# A nanobody against an anti-sigma factor antagonist

The binder covers a largely helical surface of an anti-sigma factor antagonist from Gammaproteobacteria, where hydrophobic side chains lie among polar and charged ones. Every structure and binding effect described here comes from computation, and none has been measured.

Target sequence: MAISREEKNDGKSVVIHVNGQFDFSVVQEFRDAYTDCQGKEIVVDFRGTEYIDSAGLGMLLNMQSFLNKKEGDIRLINTMPQIKRVLVIARFEKKFIIE

Starting nanobody: EVQLVESGGGLVQAGGSLRLFCAASGFTSDILLIAWLRQAPGKRREWVAYILLFDDTDYADSVRDRFTISRDNAKNTVSLQMNSLKPEDTAIYFCAAVDFGNVRGPYDDEDYQHWGQGTQVTVSS

This is the structural model for those sequences.
């Protein structure tokens, strides 16, 4: 699946797995994965992510805003080098923890 | 395909100002950043400034405080306001863009996938 999620820590944390293209094609799936996560810890796992564009960057910002998360509250993990370069050049390390 | 066209170059006296424009067309949603670079006679092309998708900017030290890069999303243009111009600012100024699909950085010529043809700026003393 392009977007999947799993709960951890007795439902207090959610890990969202992104596979393939993180672009307009997955906007609804990504939103569905986080819409009920108010008050939970959020991690986005990019292990399977091959591409990200302006829509993908926007989806991360929209999620942060929707969940009322602050800078550093959301972790973006397992980024492949190309994805990490996009995030770093776009200065997303100011808003997200990138591991 | 992304196309970039520069305009606004010309002859100006030292201490004067010019504004350059970079008109972008094509699939511009694929662009992570747009930059200005310049090449003076007999010198390597050098990075001047860039503007990111969400409007963060950075400048080469030689032009910081004198040049301002900005974006007009309604017109799909990026501009470079150049103030307090000096003869050493004389160069061909190029607009260039970095795609999301092959990001290496914003500083070297090979980092950019799309280039305009350039516009001449000449600053007389």
């Amino acid at each position: 699946m392009a977007i999947s999620r799993e709960e951890k820590n007795d439902g207090k944390s959610v890990v969202i797995h992104v596979n393939g293209q993180f672009d307009f094609s997955v906007v609804q799936e990504f939103r569905d994965a986080y819409t009920d996560c108010q008050g939970k810890e959020i991690v986005v796992d990019f292990r399977g992510t091959e591409y990200i564009d302006s829509a993908g960057l926007g989806m991360l910002l929209n999620m942060q805003s929707f969940l009322n998360k602050k800078e550093g509250d959301i972790r973006l993990i397992n980024t492949m080098p190309q994805i990490k370069r996009v995030l770093v050049i776009a200065r997303f390390e100011k808003k997200f923890i990138i591991e | 395909e992304v196309q970039l066209v520069e305009s606004g170059g010309g002859l100006v006296q030292a201490g004067g100002s010019l504004r350059l424009f970079c008109a972008a067309s094509g699939f511009t949603s694929d662009i992570l950043l747009i930059a200005w670079l310049r090449q003076a006679p007999g010198k390597r092309r050098e990075w001047v400034a860039y503007i990111l998708l969400f409007d963060d900017t950075d400048y080469a030290d030689s032009v910081r405080d004198r040049f301002t890069i900005s974006r007009d999303n309604a017109k799909n243009t990026v501009s470079l306001q150049m103030n307090s111009l000096k003869p050493e600012d004389t160069a061909i100024y190029f607009c260039a863009a970095v795609d999301f699909g092959n990001v290496r950085g914003p500083y070297d010529d090979e980092d950019y996938q799309h280039w305009g043809q350039g516009t001449q700026v000449t600053v007389s003393s």

Numbering runs sequentially along each chain rather than by an antibody scheme. The target's helices supply Ser54, Leu57, Gly58, Leu61, Gln82, Arg85, Val86, Ile89, Ala90 and Phe92, and its loops add Tyr51, Ile52, Asp53 and Arg91. Each step modifies the running best and is compared with it.

## CDR3 and CDR2 across the patch

Step 1, Gly101→Arg in CDR3, is computed to be favorable. Glycine only grazes target Tyr51, whereas arginine packs against it, probably because its long side chain offers the ring a surface to rest on. Arg101 enters the running best.

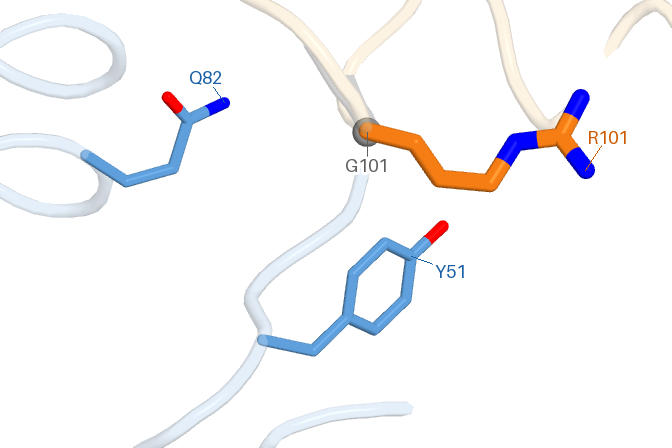
Gly101→Arg beside target Tyr51 and Gln82, with the old side chain in gray, the new one in orange and target residues in blue. Here and below, any dashes link polar atoms that lie close in one sampled model; the text follows the consensus of the predictions, so the two can differ.

Step 2, Leu52→Tyr in CDR2, is disfavored by the calculation. Leucine lies against target Ile89, Ala90 and Arg91, and tyrosine loses Ala90. Binder Leu32 gains target Val86 and Ala90, and binder Asp56 forms a salt bridge with target Lys94, but binder Phe100 loses its backbone hydrogen bond to target Gln82. The ring may fit this spot poorly, and leucine stays.

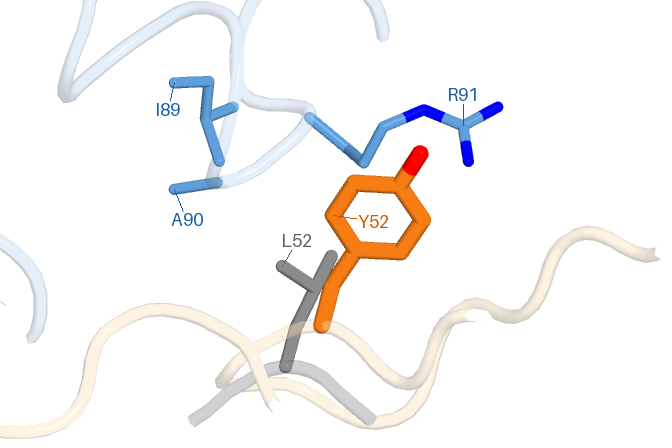
Leu52→Tyr with target Ile89, Ala90 and Arg91.

In step 3, Phe100→Val in CDR3 is predicted to be harmful. Phenylalanine spans target Tyr51, Asp53, Ser54, Leu57 and Val86, while valine keeps only Tyr51 and Val86 and drops the Gln82 bond. Among other shifts, binder Asp30 approaches the like-charged target Asp53. Valine is probably too short for this site and is set aside.

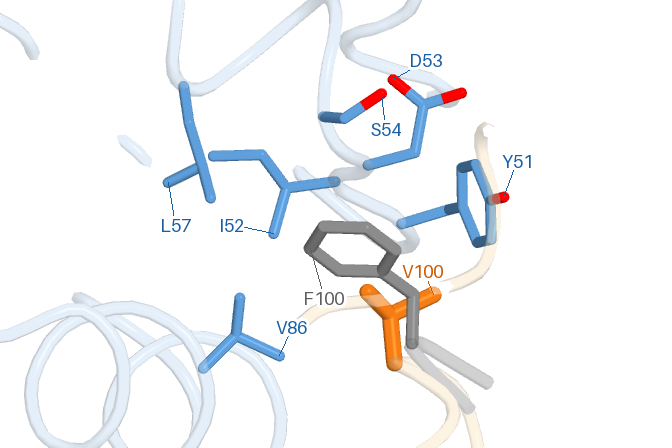
Phe100→Val with target Tyr51, Asp53, Ser54, Leu57 and Val86.

Step 4, Gly105→Arg in CDR3, is far inferior by the score. Either residue merely brushes target Ile89, so contacts do not explain the drop. The loop may need glycine's small size or backbone freedom, and Gly105 remains.

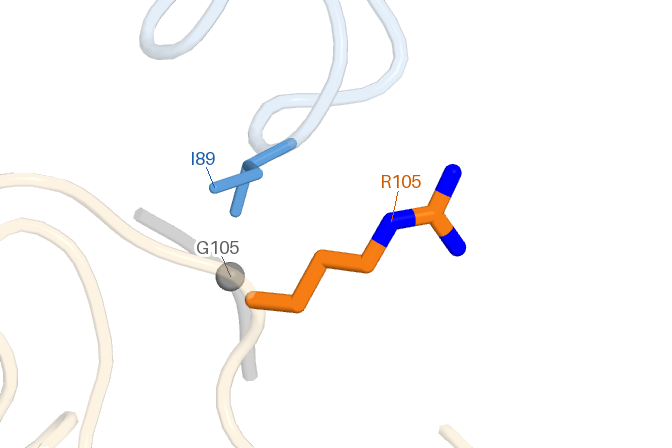
Gly105→Arg near target Ile89.

With Asp56→Trp in CDR2, the step 5 design is less likely to bind, by the model. Tryptophan preserves the packing against target Arg91 and adds Lys95. An acidic side chain plausibly suits these basic neighbors better than a bulky ring does, and aspartate is retained.

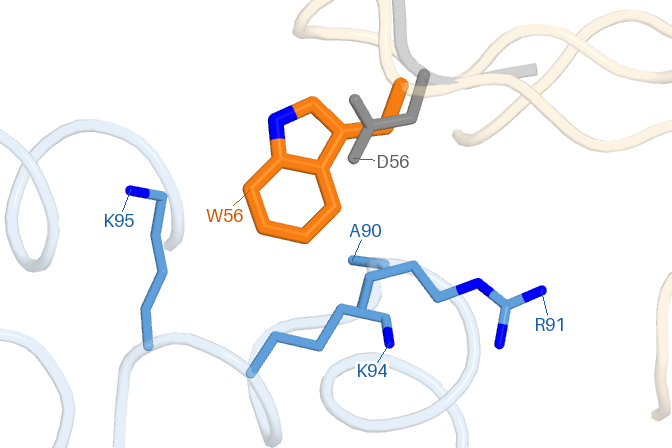
Asp56→Trp with target Ala90, Arg91, Lys94 and Lys95.

Step 6 combines Phe100→Leu and Gly105→Thr in CDR3 and is computed to be strongly unfavorable. The model cannot place the binder reliably, leaving no new contacts to compare. Step 4 casts suspicion on the loss of glycine, but this pair alone cannot assign blame. Both substitutions are dropped.

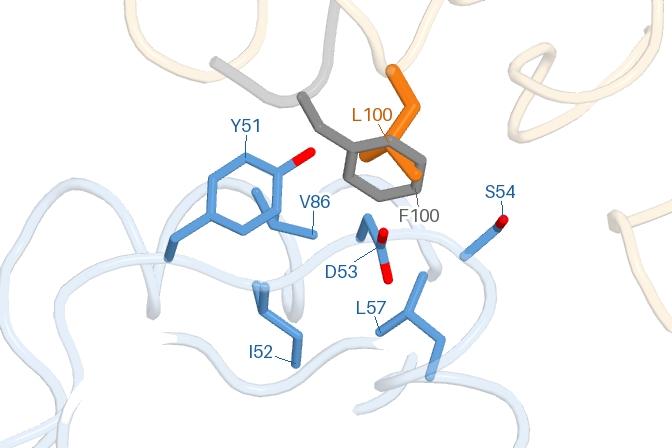
Phe100→Leu with target Tyr51, Asp53, Ser54, Leu57 and Val86.

Step 7 pairs Leu52→Gln with Thr57→Phe in CDR2, and the calculation heavily disfavors it. Beforehand, leucine covers target Ile89, Ala90 and Arg91 while threonine skims Arg91; afterward, no dependable binding arrangement emerges. A polar amide at a hydrophobic contact, added bulk nearby, or both could be responsible. Neither is kept.

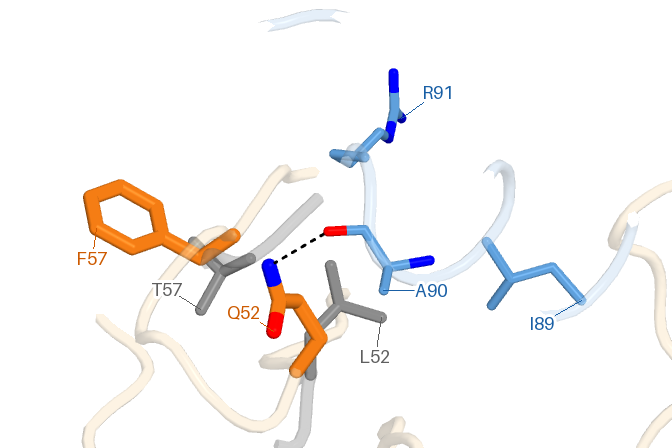
Leu52→Gln and Thr57→Phe with target Ile89, Ala90 and Arg91.

## Around target Ile89 and Ser54

Step 8, Pro106→Val in CDR3, is predicted to be helpful. Proline has no persistent contact with the target, but valine settles against Ile89. This pairing of branched hydrophobic side chains probably buries more nonpolar surface, and removing proline may also relax the loop. Val106 is carried forward.

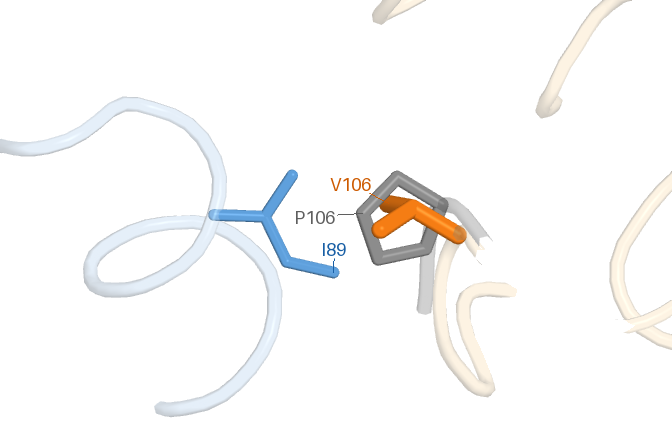
Pro106→Val beside target Ile89.

Leu53→Val in CDR2 makes step 9 superior by the score. Leucine packs against target Ser54, whereas valine sits only at the fringe of Ser54 and Leu57. Lighter contact does not readily explain the gain, though a smaller side chain may ease crowding. Val53 joins the running best.

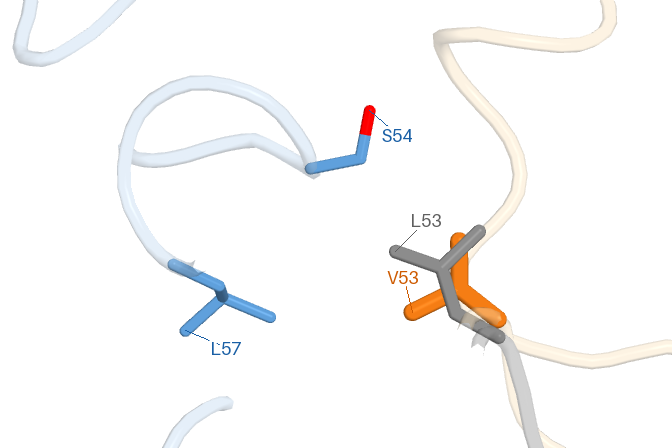
Leu53→Val with target Ser54 and Leu57.

Step 10, Tyr50→Trp with Leu52→Met in CDR2, is computed to be unfavorable. Either aromatic residue makes only glancing contact with target Arg91. Methionine holds target Ile89 but gives up Ala90 and Arg91, and binder Val103 stops packing against target Arg85. The lost Ala90 contact echoes step 2, although the two substitutions cannot be separated here. Both are discarded.

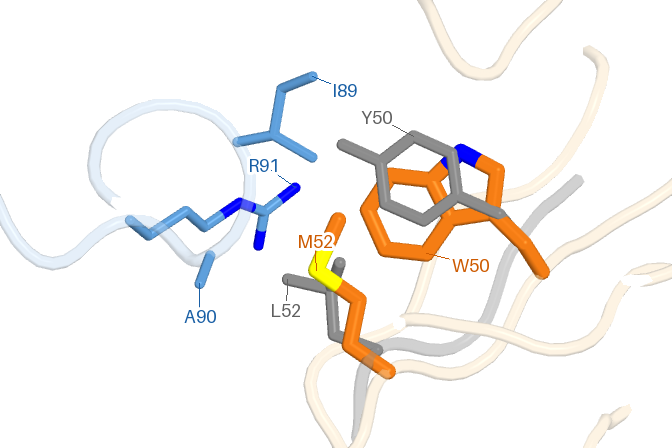
Tyr50→Trp and Leu52→Met with target Ile89, Ala90 and Arg91.

## Along CDR3 and beside CDR1

Step 11, Asp109→Glu in CDR3, is predicted to be harmless, with no clear benefit. Neither residue steadily engages the target, and the charge is conserved. The running best is unchanged.

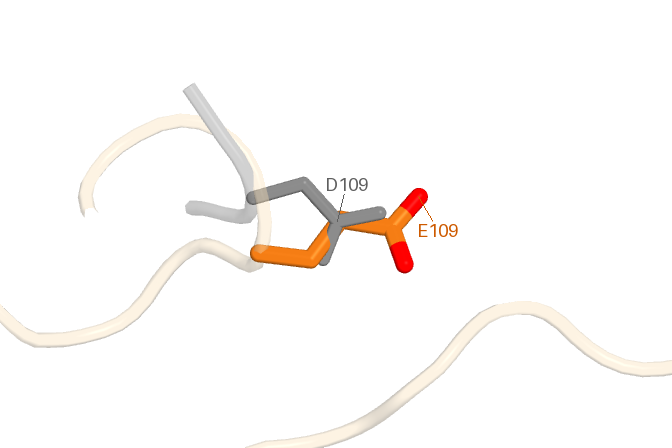
Asp109→Glu, with no target residue close enough to draw.

Step 12 introduces Asn102→Pro and Val103→Tyr in CDR3, giving a design much less likely to bind, by the model. Asparagine hardly meets target Gln82, but valine packs against Arg85 and Val86 and hydrogen-bonds to Arg85 through its backbone. The variant has no reliable placement. Proline's rigidity or tyrosine's bulk could disrupt this close approach, and neither is adopted.

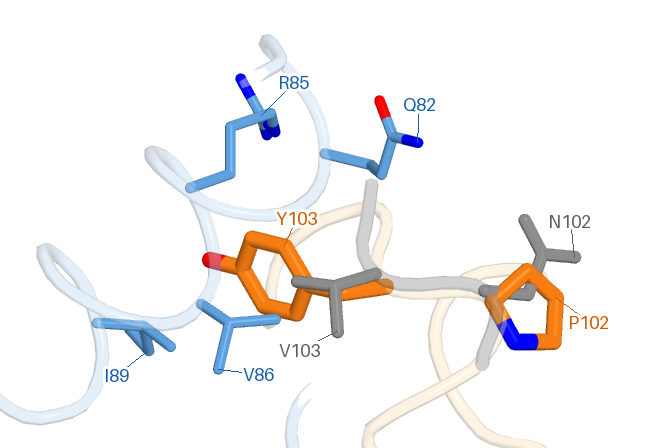
Asn102→Pro and Val103→Tyr with target Gln82, Arg85, Val86 and Ile89.

Step 13 repeats Phe100→Val, now alongside Val53 and Val106, and is again inferior by the score. Of phenylalanine's contacts, valine retains only target Tyr51 and Asp53. Gains by binder Ser29, Leu32 and Phe54, with target Ser54, Val86 and Gly58 respectively, apparently fail to compensate. Phe100 stays.

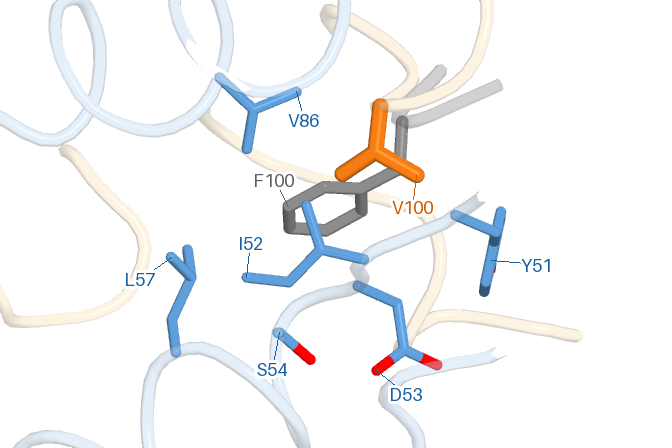
Phe100→Val among target Tyr51, Asp53, Ser54, Leu57 and Val86.

In step 14, Asp99→Thr with Asp109→Glu in CDR3 is favored by the calculation. Neither position holds a lasting target contact before or after, so contacts offer no explanation. Because Glu109 alone is neutral in step 11, Thr99 is the likelier contributor, alone or in combination, perhaps through loop shape or reduced negative charge. Both are carried forward.

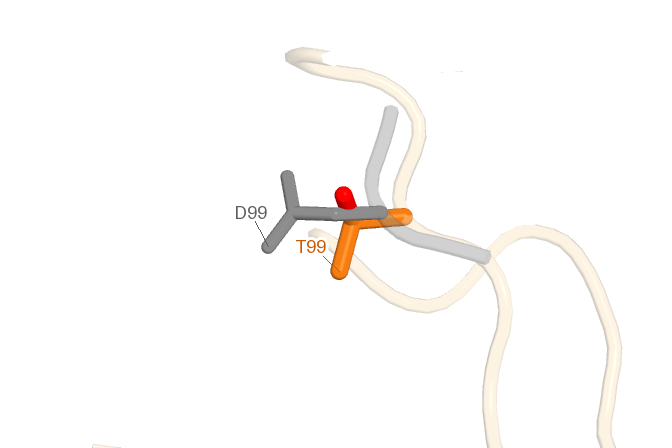
Asp99→Thr, with no target residue near enough to show.

Step 15, Leu32→Ile in CDR1 with Phe100→Tyr in CDR3, is predicted to be harmful. Isoleucine keeps target Ile89 and adds Val86. Tyrosine preserves phenylalanine's packing, which now includes target Ile52, and adds hydrogen bonds to Ser54 and a backbone bond to Gln82. However, binder Ser29 loses its backbone bond to target Ser54. That loss, the cost of burying a hydroxyl, or isoleucine's different branching may outweigh the gains. The pair is dropped.

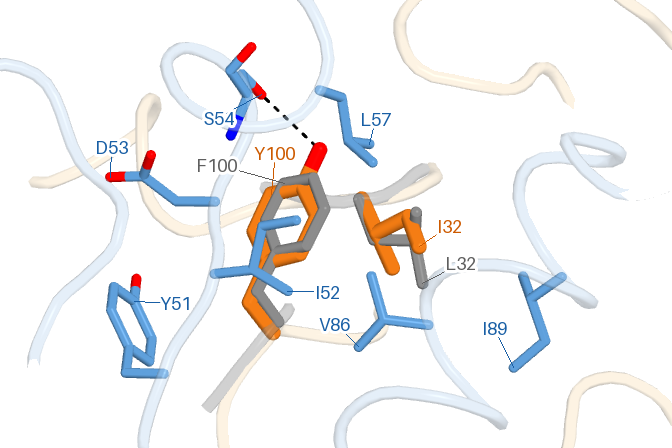
Leu32→Ile and Phe100→Tyr with target Tyr51, Ile52, Asp53, Ser54, Leu57, Val86 and Ile89.

Step 16, Phe100→Leu alone, is computed to be roughly neutral. Leucine keeps target Asp53, Ser54 and Val86 but loses Tyr51, Ile52 and Leu57, while binder Leu32 and Phe54 pick up target Ala90 and Gly58, respectively. A sufficiently long hydrophobic side chain thus seems adequate without a ring, which points toward Gly105→Thr as the trouble in step 6. The running best keeps Phe100.

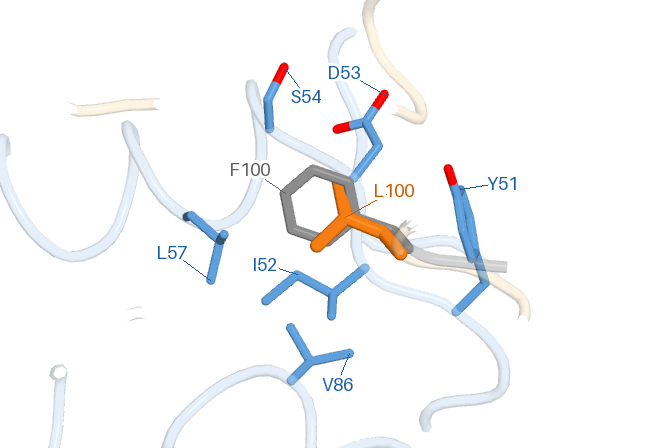
Phe100→Leu among target Tyr51, Ile52, Asp53, Ser54, Leu57 and Val86.

## The whole interface

The overall best is the step 14 design, which carries Leu53→Val, Asp99→Thr, Gly101→Arg, Pro106→Val and Asp109→Glu. It is far superior to the start by the score, and its interface is predicted with confidence.

Final nanobody: EVQLVESGGGLVQAGGSLRLFCAASGFTSDILLIAWLRQAPGKRREWVAYILVFDDTDYADSVRDRFTISRDNAKNTVSLQMNSLKPEDTAIYFCAAVTFRNVRGVYDEEDYQHWGQGTQVTVSS

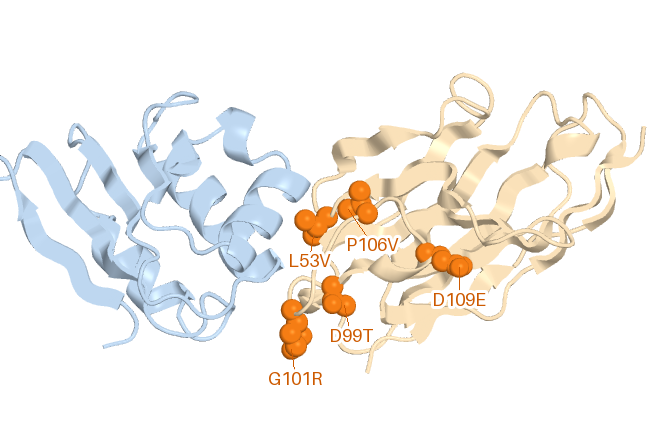
The final complex, with the target in pale blue, the binder in pale orange and side chains that differ from the start as orange spheres.

The predictions favor a closely fitted hydrophobic center. Binder position 100 calls for a sizable nonpolar side chain, phenylalanine or leucine, over target Asp53, Ser54 and Val86. Binder Leu52 suits target Ile89, Ala90 and Arg91, with binder Leu32 and Val106 also covering Ile89. Binder Phe54, never varied, lies against target Leu57, Leu61 and Phe92, and the smaller valine is preferred next door at position 53.

Around this center, the predictions favor binder Arg101 against target Tyr51, binder Asp56 beside target Arg91, and Thr99 with Glu109 away from direct contact. Modelled hydrogen bonds link binder Ser29 and Asp30 to target Ser54 and Tyr51, binder Tyr50 and Thr57 to target Arg91, and the CDR3 backbone to target Gln82 and Arg85.

The calculations argue against replacing binder Gly105 or Leu52, shortening position 100 to valine, or placing tryptophan at 56. They also disfavor the pairs Pro102 with Tyr103 and Ile32 with Tyr100. On this surface, side-chain fit and loop shape appear to matter more to predicted binding than extra contacts do.